The target is the tRNA threonylcarbamoyladenosine biosynthesis protein TsaE, from an unclassified member of the Parcubacteria group.

Target sequence: MAQNNINSLDDLRLFAKDFCAQLKPGTVVALVGPLGAGKTTLVQMIALELGITARVTSPTFALVKEYEVPNKARKISRMYHIDLYRLDRIDDDLGFEEYFADIDSVVFVEWAEKAKHILPASAVWLEILVKNNSKNGVRSRFFGNKKNDS

Starting minibinder sequence: MDYLGKNKKKYKKQLKYLKEVIKKHVKDKDKQDKLYLGAAALLAIALERGFDDEQLKQVLVNFGEDVEFKSEEEKKDFIKDLKKIFDKVNQ

Predicted structure:
């Protein structure tokens, strides 16, 4: 499992740039980590890397937001942003399979551990591990890649 | 690391105004620095992807909507000033 130490917003920006450069259409990205760890910020940065100018926010009660990717950046036509934080139950009938099956899209799933049983086995798992390394609350973040269970 | 690269010189005035807007609305120095670096990181991505001035303005507006203030009035004033950053350069 590859790990990256993210100690600043510039580190996160460079990670997002590199991650986006390797993104392929049809990729499902599972984001795991505590509240405030930077999951939504990472999605926002990747959306900008794809040329999306719309405001990217956590979907909250809507569960899923769709964004058109201009000029098919990285051969991707759509970005789906799914946030499972507020969902108490994950039901197979909620239609998430259609997003995961969209070969022209990339899908970002926040709080993805709630949906492990319905995510494709090929999903890319990014885990954000928050560590405080001083009494003043300085945080270090780790992003894992290609982790299939968590 | 100079994450604005070649665009730092072109947008020097806008970056200066961004610092001034943040300083006007946010008193905590540590929070000021974090907000500036966050906004600058988003602008750097947008500039590298070829966003025009109206799109850059929207990036800052979106950034401002995500900043926590005690009241919606304070947030609205902050966003109003952020919008002006690119309007001033166009004049």
């Amino acid at each position: 499992m590859a790990q990256n130490n993210i100690n600043s917003l510039d580190d996160l920006r460079l990670f997002a740039k590199d991650f986006c450069a390797q993104l392929k259409p049809g990729t499902v990205v599972a984001l795991v980590g505590p509240l405030g760890a930077g999951k939504t910020t990472l999605v926002q940065m990747i959306a900008l890397e794809l040329g999306i100018t719309a405001r990217v926010t956590s979907p909250t009660f809507a569960l899923v937001k769709e964004y058109e990717v201009p000029n098919k950046a990285r051969k991707i036509s759509r970005m789906y942003h799914i946030d499972l934080y507020r969902l108490d139950r994950i039901d197979d009938d909620l239609g998430f399979e259609e997003y995961f099956a969209d070969i022209d899209s990339v899908v970002f799933v926040e709080w993805a551990e709630k949906a492990k049983h319905i995510l494709p086995a090929s999903a890319v798992w990014l885990e954000i591990l928050v560590k405080n390394n001083s009494k003043n609350g300085v945080r270090s973040r780790f992003f894992g890649n290609k982790k299939n269970d968590s | 690391m100079d994450y604005l690269g070649k665009n730092k010189k072109k947008y020097k005035k806008q970056l200066k105004y961004l610092k001034e807007v943040i300083k006007k609305h946010v008193k905590d120095k540590d929070k000021q620095d974090k907000l500036y670096l966050g906004a600058a990181a988003l602008l750097a991505i947008a500039l590298e992807r070829g966003f025009d001035d109206e799109q850059l303005k929207q990036v800052l507006v979106n950034f401002g909507e995500d900043v926590e203030f005690k009241s919606e009035e304070e947030k609205k004033d902050f966003i109003k000033d952020l919008k002006k950053i690119f309007d001033k350069v166009n004049q």

All structures and binding effects described here are computed predictions, not measurements.

## Step 1: F51S+E65D

The predicted annotation for F51S+E65D is strongly affinity-reducing. In the starting design, binder loop residue F51 rests against target L48, G51 and T53, while E65 in helix 3 lies along target R55 and makes a backbone hydrogen bond to it. Serine gives up the aromatic ring, and aspartate keeps the charge on a shorter arm. The variant cannot be placed reliably on the target, and either change could be responsible. The starting sequence remains the working design.

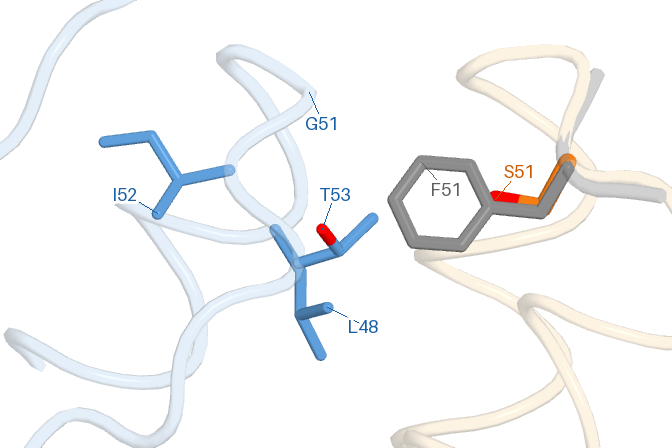
F51S laid onto the earlier pose near target L48, G51 and T53, with the old side chain in gray, the new one in orange and target residues in blue. Here and below, any dashes link polar atoms that lie close in one sampled model; the text counts only contacts that most of the models share.

## Step 2: A41E+D66W

The A41E+D66W mutations severely compromise predicted affinity for the target. Binder A41, in helix 2, only grazes target R13 and M45. Binder D66, in helix 3, hydrogen-bonds to target Q44 and forms a salt bridge with target R55. Tryptophan cannot keep that bridge, and both replacements need more room. Crowding is plausible, but there is no dependable pose in which to check it, and the pair is dropped.

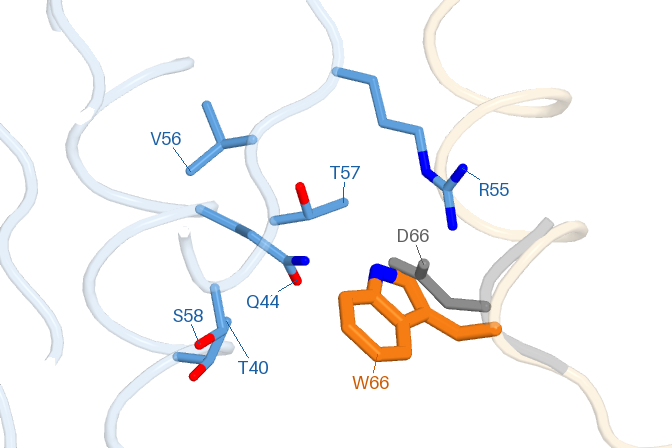
D66W laid onto the earlier pose, near target Q44, R55 and T57.

## Step 3: N62V+E65D

As a result of N62V+E65D, modelled affinity decreases sharply. Binder N62, in helix 3, hydrogen-bonds to the backbone of target T53 and, like E65, touches target R55. Valine's side chain cannot form hydrogen bonds, and shortening E65 may disturb the same patch. The variant's placement is uncertain, so this reading rests on the old contacts. Neither mutation is kept.

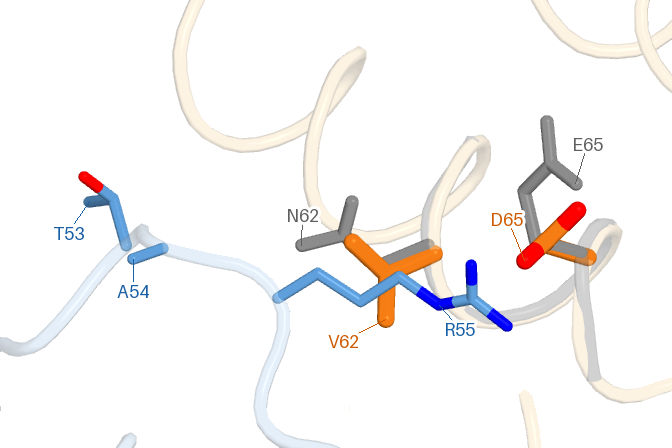
N62V+E65D laid onto the earlier pose, beside target T53, A54 and R55.

## Step 4: R49K+E65D

Predicted affinity for the R49K+E65D variant goes down. Binder R49, in helix 2, forms a salt bridge with target E49. Lysine preserves the charge but lacks arginine's broad hydrogen-bonding tip, and no clear binding mode emerges. E65D now appears in three losing variants, which makes it suspect, although none separates it from its partner. The working design is unchanged.

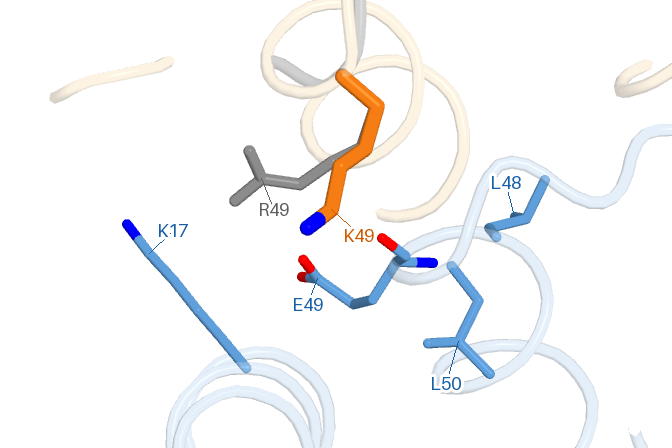
R49K laid onto the earlier pose, near target K17, L48 and E49.

## Step 5: I45H+R49D

I45H+R49D is annotated as strongly affinity-reducing in the prediction. Binder I45, in helix 2, nestles among target R13, M45, L48 and E49. Histidine is a more polar partner for the methionine and leucine there, while aspartate at binder position 49 would face target E49 with a like charge. Both are plausible penalties, though the variant has no trustworthy pose to confirm them. It is set aside.

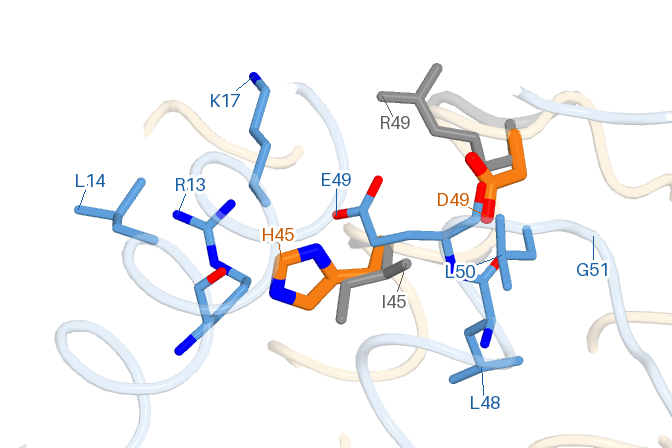
I45H+R49D laid onto the earlier pose, near target R13, K17, L48 and E49.

## Step 6: Y3F+S71G

The Y3F+S71G mutations are predicted to compromise affinity heavily. Both sit in binder loops: Y3 leans on target D10 and R13, whereas S71 has no lasting contact with the target. Phenylalanine removes a hydroxyl beside charged residues, and glycine may loosen the binder's backbone. With the complex poorly defined, the contacts do not settle the cause. Both mutations are discarded.

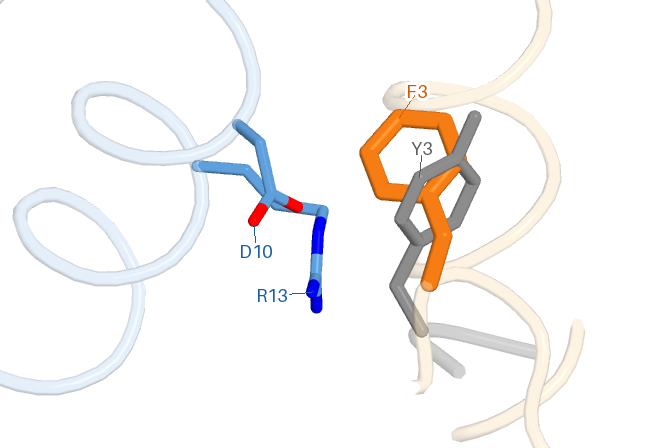
Y3F beside target D10 and R13.

## Step 7: A41T+D66I

As a result of A41T+D66I, predicted affinity increases. Where alanine made only glancing contact, binder T41 fits against target L12, R13 and M45. Binder I66 trades aspartate's polar links to target Q44 and R55 for packing against target A37, T40, T41 and T57. Threonines carry methyl groups, so that surface can suit a nonpolar partner.

The whole binder also shifts. Its L37 reaches target L9 and L12, and its K34 reaches target V130. In exchange, binder R49 loses its salt bridge to target E49, F51 leaves target G51, and N62 loses its bond to target T53. The new packing seems to outweigh these losses, but neither mutation can be credited alone. Both enter the working design.

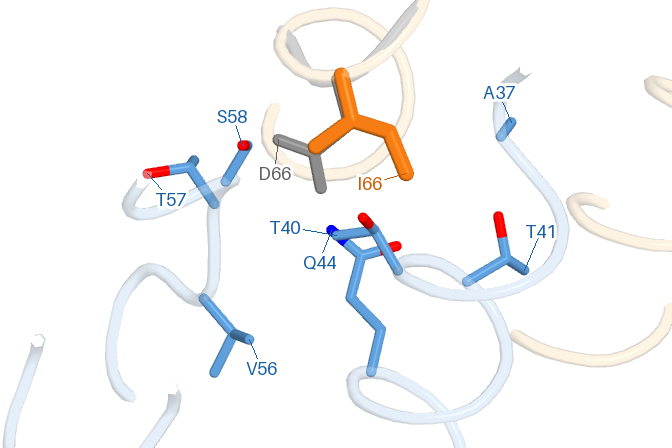
D66I with the old binder laid onto the new pose, near target A37, T40, T41 and T57.

## Step 8: T41L+L42K

Predicted affinity for the T41L+L42K variant goes down steeply. These neighbors on binder helix 2 both touch target M45, and binder L42 also meets target T41, Q44 and L48. Leucine may be too large for the threonine's site, while lysine brings a charge to a largely nonpolar patch. No convincing pose is available to distinguish these explanations, and the working design keeps T41 and L42.

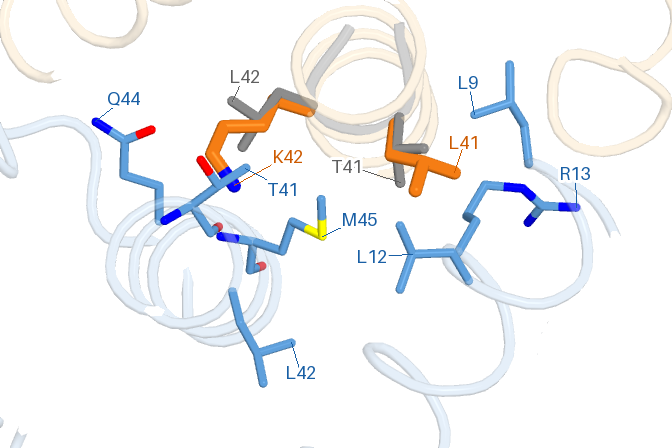
T41L+L42K laid onto the earlier pose, near target L12, R13, Q44 and M45.

## Step 9: A40G

The computed annotation for A40G is strongly affinity-enhancing. This helix 2 position merely brushes target L9 both before and after, so the interesting changes lie around it. Binder L15 in helix 1 and Y36 in helix 2 now contact target L9, and binder T41 gains a hydrogen bond to that residue's backbone.

Glycine usually costs a helix some stability, but here removing a methyl group probably lets the neighbors close around the target leucine. A residue can therefore matter even when it makes little contact itself. A40G joins the working design.

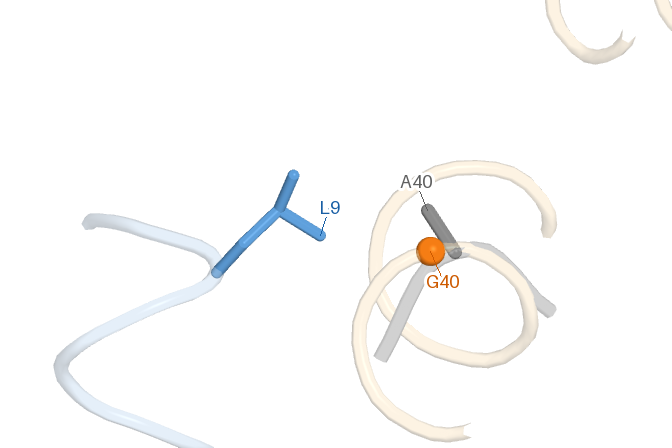
A40G beside target L9.

## Step 10: K34D+E68W

The K34D+E68W mutations boost predicted affinity for the target. Binder K34, in helix 2, touches target V130, whereas its replacement forms salt bridges with target R139 and R141. Binder D30 also gains a bridge to target R139, and binder L37 gains contact with target R141. Loop position 68 goes from skimming target L35 to having no consistent contact. Presenting an acid to the arginines is the likelier source of the gain, although it is not tested alone. Both mutations are carried forward.

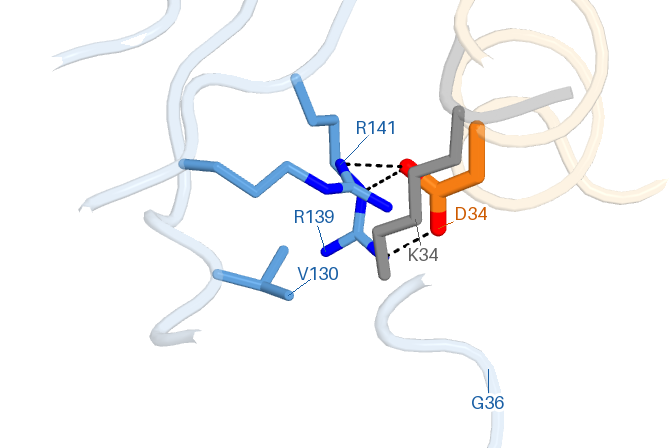
K34D near target V130, R139 and R141.

## Step 11: Y36F

With Y36F, modelled affinity roughly holds. Either ring at this helix 2 position sits against target L9, which suggests that the aromatic surface supplies the contact and the hydroxyl adds little. With no clear gain, the working design retains Y36.

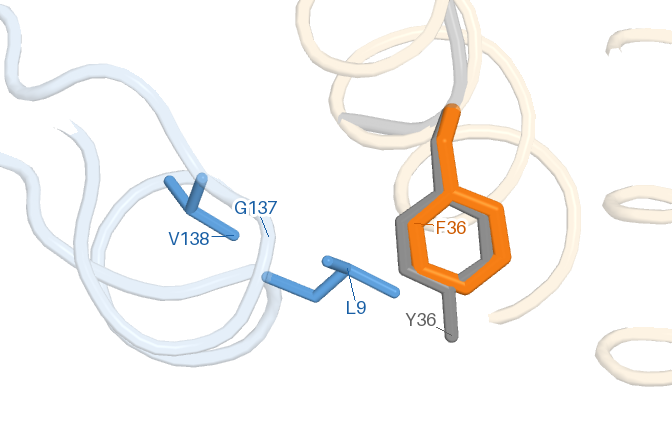
Y36F near target L9, G137 and V138.

## Step 12: T41V+N62D

Predicted affinity for the T41V+N62D variant falls substantially. Valine resembles threonine in shape and contacts target L9, L12, R13 and M45, but it has no hydroxyl, and the bond to the L9 backbone disappears. Binder D62 keeps a backbone hydrogen bond to target Q44, reaches target T57 and forms a salt bridge with target R55, while binder E65 loses its own bridge to that arginine. The new bridge may therefore just replace an existing one.

Some packing is gained elsewhere, but binder L37 leaves target V138 and binder I45 leaves target R13. The missing hydrogen bond is a reasonable explanation, though N62D may share the blame. Neither mutation is kept.

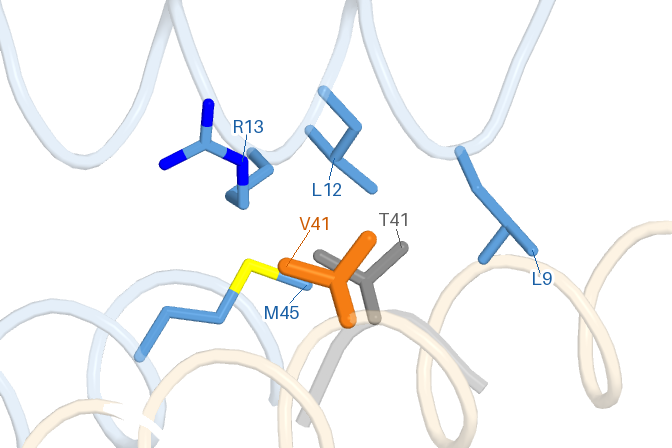
T41V among target L9, L12, R13 and M45.

## Step 13: I66N

The predicted annotation for I66N is approximately affinity-neutral. Binder I66 lies against target T40, T41, T57 and S58. Asparagine keeps only the T40 contact, while binder N62 picks up target T57. Extensive nonpolar packing at position 66 thus appears dispensable in this design, a caution against attributing step 7 to isoleucine alone. The working design keeps I66.

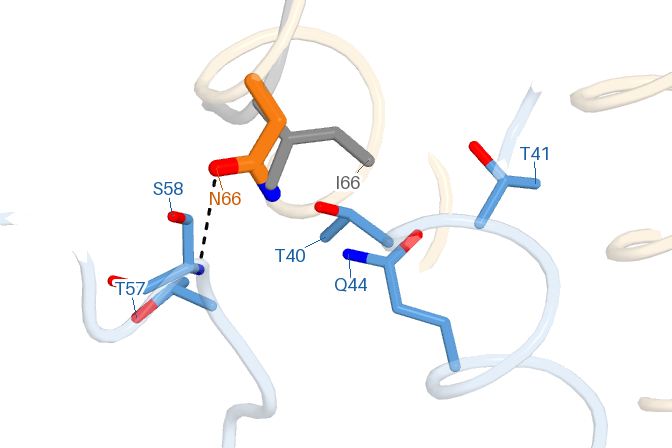
I66N near target T40, T41, T57 and S58.

## Step 14: L37P

The L37P mutation severely compromises computed affinity. Binder L37, in helix 2, spans target L9, L12, V138 and R141, whereas proline scarcely reaches L9. Proline also lacks the amide hydrogen needed for helical bonding and may distort the helix. Consistent with a wider disturbance, binder L15 loses target L9 and binder Y3 loses target R13. Contacts regained with target L48, E49 and T53 apparently do not compensate, so L37 stays.

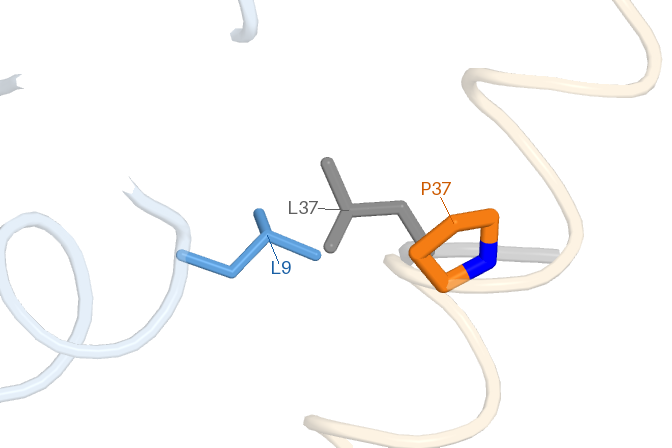
L37P with the old binder laid onto the new pose, beside target L9.

## Step 15: V59L+E65H

As a result of V59L+E65H, expected affinity decreases sharply. In binder helix 3, V59 touches target L48, while E65 pairs with target R55 and rests on target T57. Leucine adds bulk, and histidine removes the negative charge. Either could hurt, but the variant's position on the target is too uncertain to tell. The pair is not adopted.

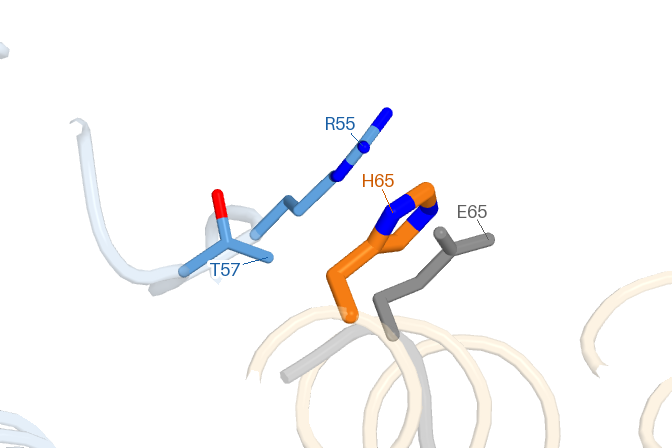
E65H near target R55 and T57.

## What the target favors

The best design overall is the one from step 10, carrying K34D+A40G+A41T+D66I+E68W. It is predicted to bind far better than the start, and its interface is modelled with confidence.

Final sequence: MDYLGKNKKKYKKQLKYLKEVIKKHVKDKDKQDDLYLGAGTLLAIALERGFDDEQLKQVLVNFGEIVWFKSEEEKKDFIKDLKKIFDKVNQ

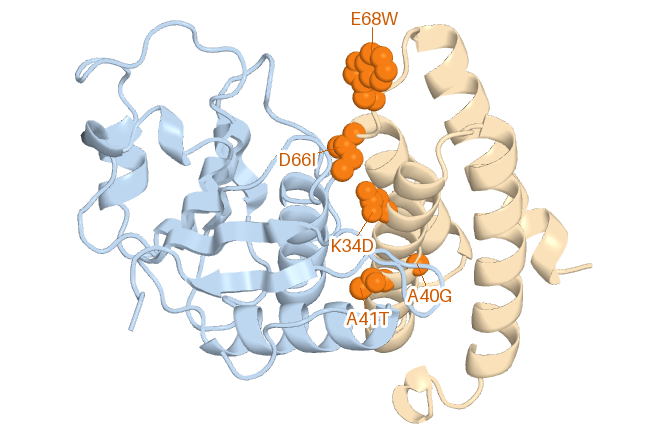
The final complex, with the target in pale blue, the binder in pale orange and side chains that differ from the start as orange spheres.

The predictions favor a close fit between binder helix 2 and the nonpolar surface of target L9, L12, M45 and L48. On the binder, that means an aromatic ring at 36, aliphatic side chains at 37, 42 and 45, glycine at 40, and threonine at 41 to combine packing with a hydrogen bond to the target backbone. Binder L15 helps cover target L9, while binder F51 and V59 cover target L48. G40 and L37 have the clearest support, since single mutations test them.

Around this core, the favored design supplies polar partners: binder D30 and D34 for the target's R139 and R141 patch, Y3 for target R13, E48 for target R13 and K17, R49 for the backbone of target L48 and E49, and E65 for target R55. Binder position 36 accepts tyrosine or phenylalanine, and 66 accepts isoleucine or asparagine.

The predictions argue against proline at binder position 37 and even alanine at 40. On the less direct evidence of paired mutations, they also disfavor enlarging T41 or removing its hydroxyl, placing polar or charged side chains at 42, 45 or 51, and shortening or neutralizing E65.